# An antibody Fv against an archaeal OB domain

## The starting design and its interface

The target was an OB domain-containing protein from Archaea, and the binder was an antibody Fv. All structures and binding effects described here came from computation, not experiment.

Target sequence: MRQSKSTHRAKKTQAYRQKVSELVADSPVHRIELVLLRVYPRRMVYSDQYVGPVAAACGRDETGIVGVVLWNEQIEKVKVGDVLRIESGWCRSRNGELVVSTGKNGTMQILHR

Starting design: VH: QVQLQQPGTDLVKPGASVKLSCKASGYNLILYLMHWVKQRPGQGLEWIGNILLRNGQVNQNEKFKNKATLTVDKSSSTAYMHLSSLTSEDSAVYYCAIYKDGNSYWGQGTTLTVSS VL: DIVMTQSQKFMSTSVGDRVSVTCKASQNVIAFLAWYQQKPGQSPKALIYSADDRASGVPDRFTGSGSGTDFTLTISDVQSEDLTEYFCEQMYGVVHTFGGGTKLEIK

Structure prediction before any mutation:
């Protein structure tokens, strides 16, 4: 198993990567990395906090599968199979299931296509 | 709607232990953290730790790691905090709280008095 | 641990005034900050989540602002029932921390 020696070159310790199995409802998601498995058709949402397109998706890591909510331009940037990183995001419960998104304060980047 | 029920008072002797309870009722709480907060008279709020109601996973302030033990009984939706080796510094109001759907829900607090 | 500092422990104000309570984090907490009101003998009551989102049922004279390390709770048109204590809480870290509190008093 390759351990900490290979990461010493950067001198910086990356933020801890949370796993799907560690997510809890109504809590921050500092950093999570997911393979997108499916992206569902977009729909328009009209709420007090957000007006615009939203797409449900699901992604996975080595510990499980979780719902993903994609907002606005995020929807067009992703493809099934992408590895996404969400930082400073949010986890919430929706119909008894956990979902992760950038929320209003987080970021998303595509690590691998 | 979330409701948290705590006993109002508890009186204990120095050196003893006590187990404080917080019974939760409401919709779909097993995915949420139950938080415990200490408030000494005339002082601010101090976060003790939390516990995930689903599986009993605990995160805890290191200051309290040798003082407080958090557990949950999922079947009764009741969280417990065991306080050991009580001193006068442990005399305080102890709250439980759940953050859900953009709101926080707090118990009314248990006033613990450790008297010599 | 992330230290939350409310530099003013007491603030004097009058009914009808505009007052601002400040809270400073020792580290970047993004916007994962809440404001609470606590009246004597009562549990804390949430006013603001996520730095600027008003909790349900809270009058619009309460507004939150700021991000990163510097946060402000502003009360416009202060009412007599607002003359009580206010705390901030960061919820960014695994370990949560509160500010020391700011008590609003009548001038």
């Amino acid at each position: 198993m390759r351990q900490s020696k290979s990461t010493h070159r950067a001198k910086k310790t990356q933020a801890y990567r949370q796993k799907v199995s560690e997510l809890v409802a109504d809590s921050p998601v500092h950093r999570i990395e997911l393979v997108l498995l499916r992206v569902y058709p977009r729909r328009m949402v009209y709420s007090d906090q957000y007006v615009g397109p939203v797409a449900a998706a699901c992604g996975r890591d080595e510990t499980g599968i979780v719902g993903v909510v994609l907002w606005n331009e995020q929807i067009e940037k992703v493809k099934v199979g992408d590895v996404l990183r969400i930082e400073s995001g949010w986890c919430r419960s929706r119909n008894g299931e956990l979902v992760v998104s950038t929320g209003k304060n987080g970021t998303m980047q595509i690590l691998h296509r | 709607q979330v409701q948290l029920q705590q006993p109002g008072t508890d009186l204990v002797k120095p050196g003893a232990s006590v187990k404080l309870s917080c019974k939760a009722s409401g919709y779909n709480l097993i995915l949420y953290l139950m938080h415990w907060v200490k408030q000494r008279p005339g002082q601010g709020l101090e976060w003790i730790g939390n516990i995930l109601l689903r599986n009993g996973q605990v995160n805890q302030n290191e200051k309290f790691k040798n003082k407080a033990t958090l557990t949950v009984d999922k079947s009764s939706s009741t969280a417990y905090m065991h306080l050991s080796s009580l001193t006068s510094e442990d005399s305080a109001v102890y709250y439980c709280a759940i953050y859900k759907d953009g709101n926080s829900y707090w118990g009314q607090g248990t006033t613990l008095t450790v008297s010599s | 641990d992330i230290v939350m500092t409310q530099s003013q422990k007491f603030m004097s104000t009058s009914v009808g005034d505009r007052v601002s309570v400040t809270c400073k984090a020792s580290q970047n907490v993004i916007a994962f900050l809440a404001w609470y009101q606590q009246k004597p003998g009562q549990s804390p009551k949430a006013l603001i989540y996520s730095a600027d989102d008003r909790a349900s049922g809270v009058p619009d004279r309460f507004t939150g602002s700021g991000s990163g390390t510097d946060f402000t709770l502003t009360i416009s048109d202060v009412q007599s029932e607002d003359l009580t204590e206010y705390f901030c809480e960061q919820m960014y870290g695994v370990v949560h921390t509160f500010g020391g509190g700011t008590k609003l008093e009548i001038k």

Heavy- and light-chain residues carry the prefixes H: and L:, and target residues have none. Numbering is sequential along each chain and follows no antibody scheme.

The heavy chain lay along target residues V24 to D26. In CDR-H1, H:L31 made a backbone-to-backbone hydrogen bond with A25 and rested against G96 and L98, while H:Y32 covered A25 and D26. H:L33 and H:L52 both met V24. H:D101 formed a backbone hydrogen bond to D26, although this brought like charges close together.

On the light chain, L:F32 lay against P28, S88 and W90, and L:I30 touched N105. L:D52 and L:D53 formed salt bridges with K104, and L:Y92 leaned on H30 and hydrogen-bonded to it through the backbone.

Each mutant was made from, and compared with, the best design up to that point, called the parent.

## CDR-H1 and the P28/W90 patch

The first mutant combined L to Y at position H:31 with D to V at position L:53. The leucine had contacted A25, G96 and L98, and the aspartate had paired with K104. The mutant scored far below the parent. It could not be placed reliably on the target, so its contacts were unknown. A bulky ring at H:31 or the missing charge opposite K104 could each have been responsible.

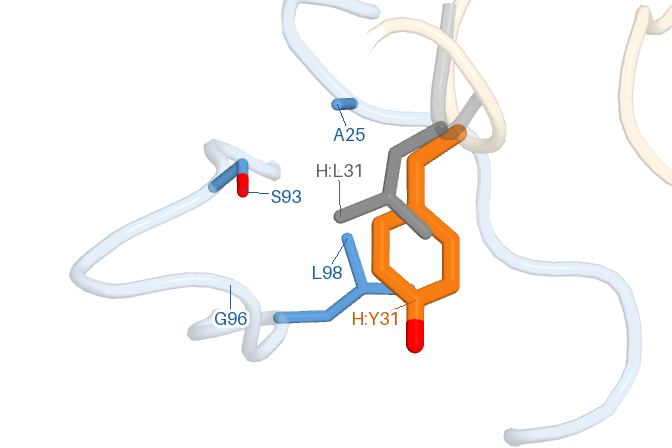
L to Y at position H:31 beside A25, S93, G96 and L98, with the old side chain gray, the new one orange and target residues blue. In every panel, a dashed line is a polar contact in that particular model; the text goes by what most predictions agree on, which may be fewer bonds.

Next came M to F at position L:91, in CDR-L3, where methionine had only grazed P28. This replacement was predicted to stabilize the complex, and the mutant became the parent. The phenylalanine lay against both P28 and W90. Proline and tryptophan offer flat, largely nonpolar faces, which a rigid aromatic ring probably covered better than a flexible methionine.

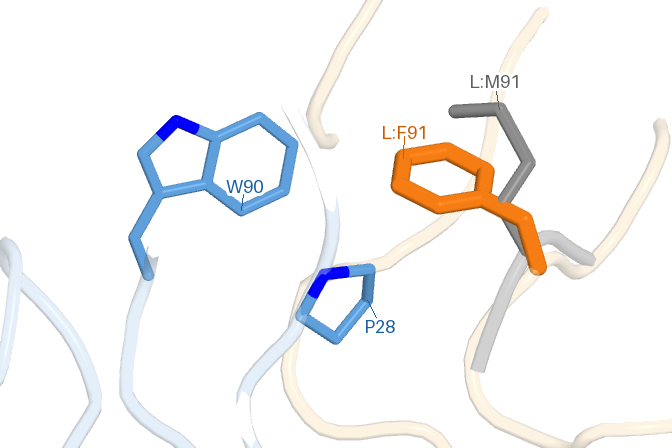
M to F at position L:91, with target residues P28 and W90.

Another mutant paired L to D at position H:31 with G to A at position L:93. In this parent the leucine bonded to the A25 backbone and touched L98, while the glycine brushed H30. Predicted affinity was essentially unchanged, and the parent was kept. Aspartate preserved the leucine's contacts, alanine made no lasting contact, and H:R54 gained a hydrogen bond to the L23 backbone. A backbone bond needs no particular side chain, which may explain why so different a residue was tolerated.

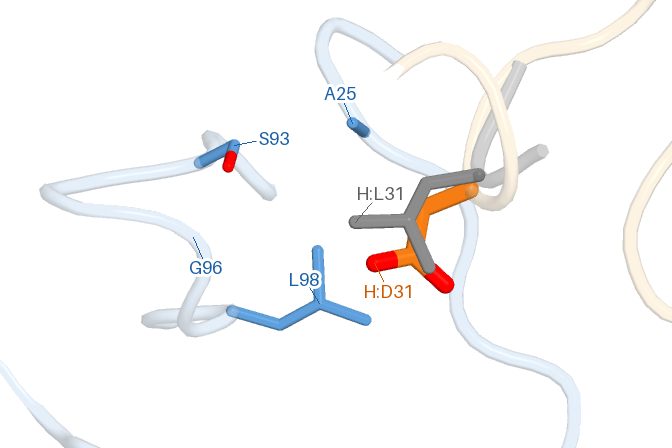
L to D at position H:31, near A25, S93, G96 and L98.

L to V at position H:52 was then tried with F to W at position L:91. The old side chains had met V24 and the P28/W90 patch, respectively. The result was a large predicted loss. Valine scarcely reached V24, while tryptophan still contacted P28 and W90. H:L31 picked up G96, but L:F32 lost S88. The larger ring may have crowded L:F32, though the two replacements were not separated.

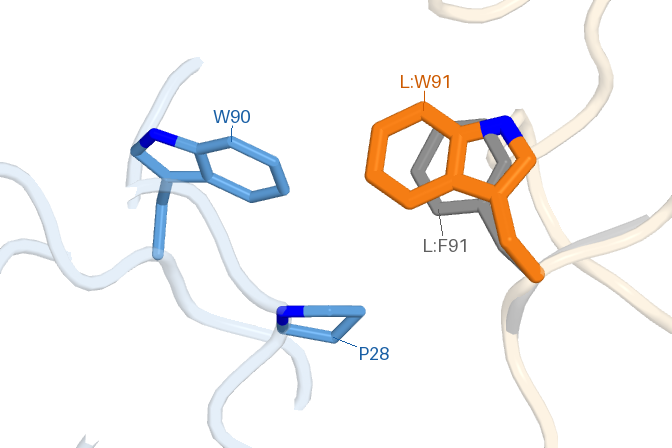
F to W at position L:91, alongside P28 and W90.

The following mutant carried Y to H at position H:32 and L to D at position H:33. Tyrosine had covered A25 and D26, and leucine had touched V24. The pair outperformed the parent in silico and was carried forward. Histidine retained the tyrosine's contacts and added a hydrogen bond to D26, while aspartate stayed against V24. H:L31 now reached G96 and E97, and H:R54 bonded to the V20 backbone. A compact hydrogen-bond donor plausibly suited the D26 carboxylate, but neither replacement could be credited alone.

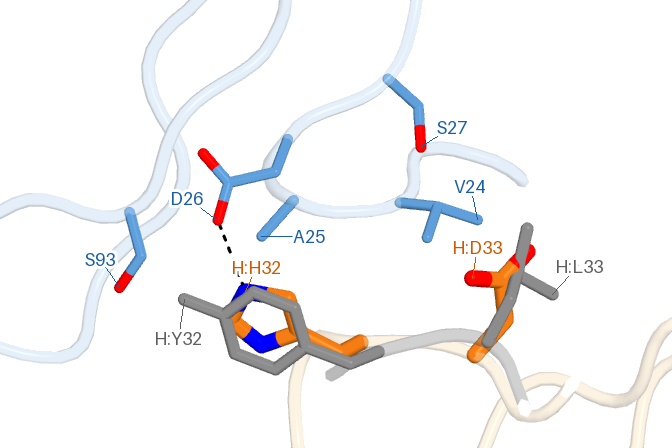
Y to H at position H:32 and L to D at position H:33, with V24, A25, D26, S27 and S93.

## CDR-L3 and the contacts around H:31

Y to D at position L:92 replaced a ring that had rested on H30. Predicted affinity decreased sharply. The aspartate touched T13 instead, L:I30 lost N105, and hydrogen bonds from H:R54 to V20 and from H:N55 to S21 disappeared. Changes on both chains suggested that the ring had helped seat the whole Fv, a role a short, charged side chain was unlikely to fill.

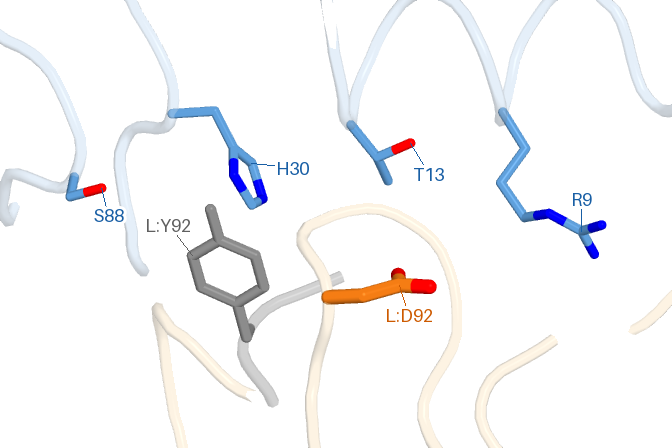
Y to D at position L:92, among R9, T13, H30 and S88.

F to M at position L:91 restored the original residue in place of the ring on P28 and W90. This was predicted to destabilize the complex severely, and no dependable binding mode emerged. The result supported the inference that phenylalanine anchored the light chain on this patch.

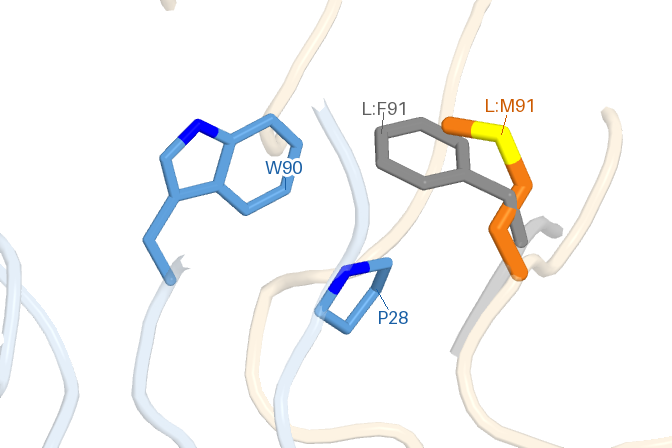
F to M at position L:91, next to P28 and W90.

L to V at position H:31 shortened a side chain that now touched G96, E97 and L98, beside its backbone bond to A25. The mutant underperformed in silico. Valine kept the bond and lay against A25 and L98, but missed G96 and E97. Shorter reach may have mattered, as may branching next to the backbone, since the tolerated aspartate, like leucine, branched one carbon farther out.

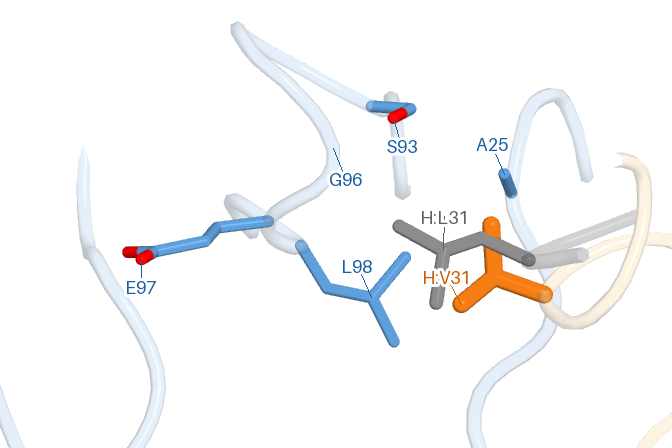
L to V at position H:31, with A25, S93, G96, E97 and L98.

L to I at position H:31 came together with R to Q at position H:54. The leucine had contacted A25 and G96 to L98, and the arginine had hydrogen-bonded to the backbone of V20, S21 and L23. A large predicted loss followed, with no trustworthy placement on the target. Isoleucine shares valine's branching, and glutamine lacks arginine's reach and charge, so either could have contributed.

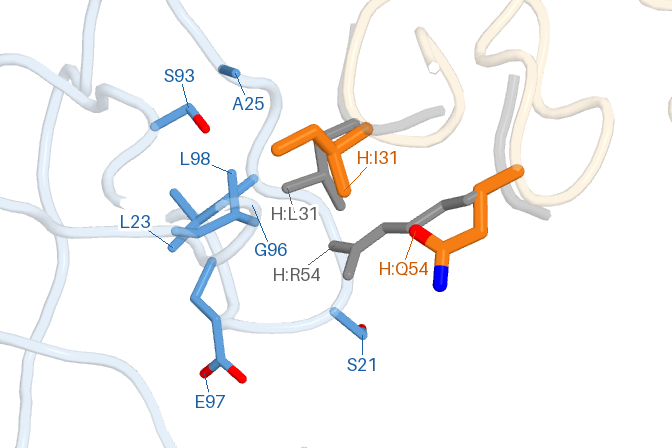
L to I at position H:31 and R to Q at position H:54, with S21, L23, A25, S93 and G96 to L98.

## The light-chain loops and CDR-H2

I to M at position L:30 was combined with F to I at position L:91. The old residues had touched N105 and the P28/W90 patch, respectively. This mutant scored below the parent. Methionine reached S88 as well as N105, and isoleucine still met P28 and W90. L:S50 gained a backbone hydrogen bond to K104, while H:N55 lost its bond to S21. Isoleucine may have matched the flat patch less well than a ring, although its effect was not isolated.

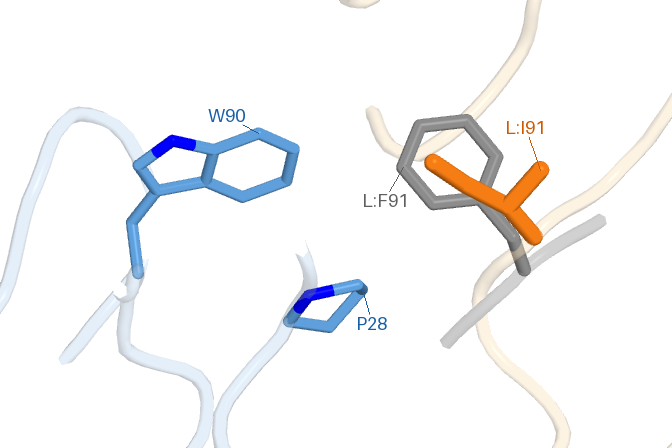
F to I at position L:91, facing P28 and W90.

A further mutant had L to H at position H:52, where leucine met V24, and F to L at position L:32, where phenylalanine spanned P28, S88 and W90. Predicted affinity decreased. Histidine still touched V24, but the new leucine reached only P28. The Fv moved on the target, H:L31 lost E97, and H:R54 lost its bonds to V20 and S21. Reduced coverage of the patch was a plausible cause, though the histidine may have shared in it.

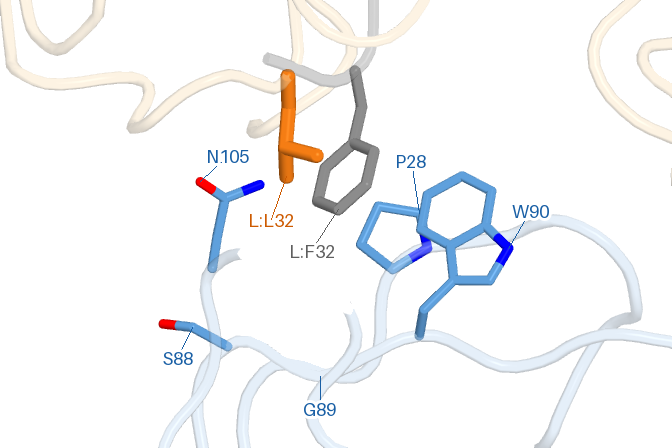
F to L at position L:32, with P28, S88, G89, W90 and N105.

N to R at position H:55 accompanied F to M at position L:91. Asparagine had bonded to the S21 backbone, and phenylalanine had covered P28 and W90. The mutant underperformed badly in silico. Neither new residue held a persistent contact, the Fv was displaced, and H:R54 lost its bonds to the target backbone. The methionine had caused a large predicted loss by itself, so little could be concluded about the arginine.

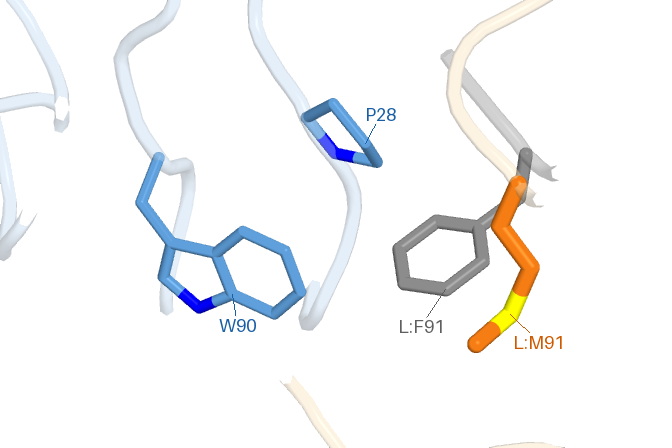
F to M at position L:91, shown with P28 and W90.

N to Q at position H:55 and D to E at position L:53 lengthened the side chains that had engaged S21 and K104. Together they were predicted to destabilize the complex greatly, and the mutant's position on the target was uncertain. Both replacements preserved the chemistry and added one methylene, suggesting that at least one site was sensitive to length.

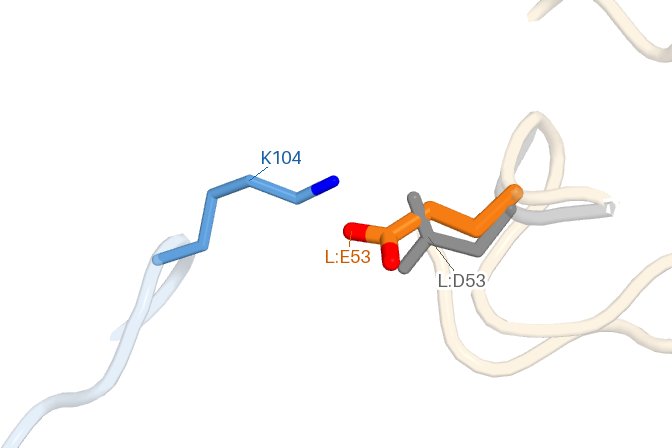
D to E at position L:53 near K104, with the mutant laid onto the parent's pose.

## CDR-H2 and CDR-H3

L to G at position H:52 removed the side chain that touched V24. The mutant scored about level with the parent, which was retained. Glycine made no consistent contact, and H:R54 lost its bonds to V20, S21 and L23. The contacts did not explain the neutral result. It suggested that these interactions were dispensable, and that the losses in the earlier H:52 mutants may have come from their light-chain replacements.

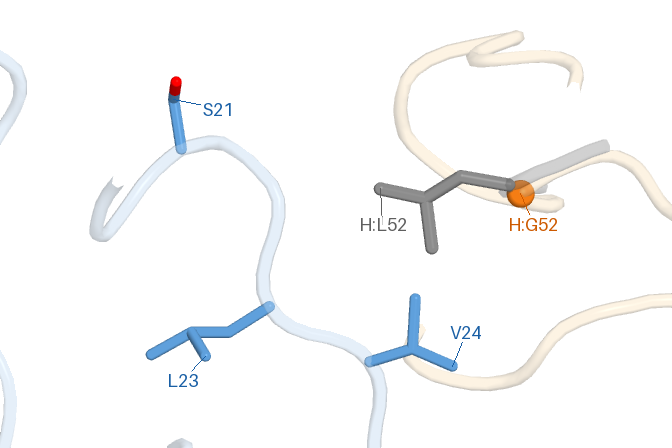
L to G at position H:52, with S21, L23 and V24.

V to T at position H:58 was paired with Y to H at position H:99. Valine had made no stable target contact, and tyrosine had only skimmed D26. The pair gave a predicted gain and was adopted. Threonine remained out of contact, and histidine lightly brushed A25 and D26. Such marginal contacts did not account for the gain, and neither replacement was tested alone.

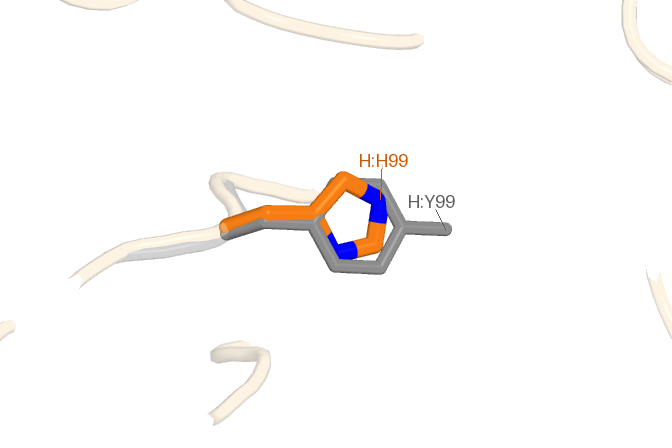
Y to H at position H:99, with no target residue close enough to be drawn.

## The final design

That mutant was the best overall and scored far above the starting design, with a confidently predicted interface. It carried M to F at position L:91, Y to H at position H:32, L to D at position H:33, V to T at position H:58 and Y to H at position H:99.

Final sequences: VH: QVQLQQPGTDLVKPGASVKLSCKASGYNLILHDMHWVKQRPGQGLEWIGNILLRNGQTNQNEKFKNKATLTVDKSSSTAYMHLSSLTSEDSAVYYCAIHKDGNSYWGQGTTLTVSS VL: DIVMTQSQKFMSTSVGDRVSVTCKASQNVIAFLAWYQQKPGQSPKALIYSADDRASGVPDRFTGSGSGTDFTLTISDVQSEDLTEYFCEQFYGVVHTFGGGTKLEIK

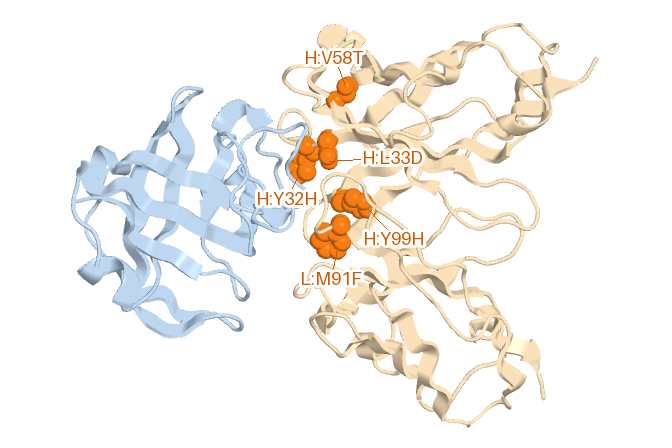
The final complex, with the target pale blue, the binder pale orange and the side chains that differ from the start as orange spheres.

## What the target favored

The predictions most clearly favored aromatic side chains on the light chain, with phenylalanine at L:91 against P28 and W90 and tyrosine at L:92 against H30. Methionine at L:91 and aspartate at L:92 each gave large predicted losses. Paired replacements argued more tentatively against tryptophan or isoleucine at L:91, and for keeping phenylalanine at L:32 and aspartate at L:53, opposite K104.

On the heavy chain, the predictions favored leucine at H:31, with its backbone bond to A25. Aspartate appeared tolerable there, whereas valine, and possibly isoleucine or tyrosine, was best avoided. Histidine at H:32, hydrogen-bonded to D26, was favored together with aspartate at H:33, as was threonine at H:58 together with histidine at H:99. H:R54 and H:N55 supplied hydrogen-bond donors to the target backbone, but their individual value remained unresolved, and H:52 appeared to need no side chain against V24.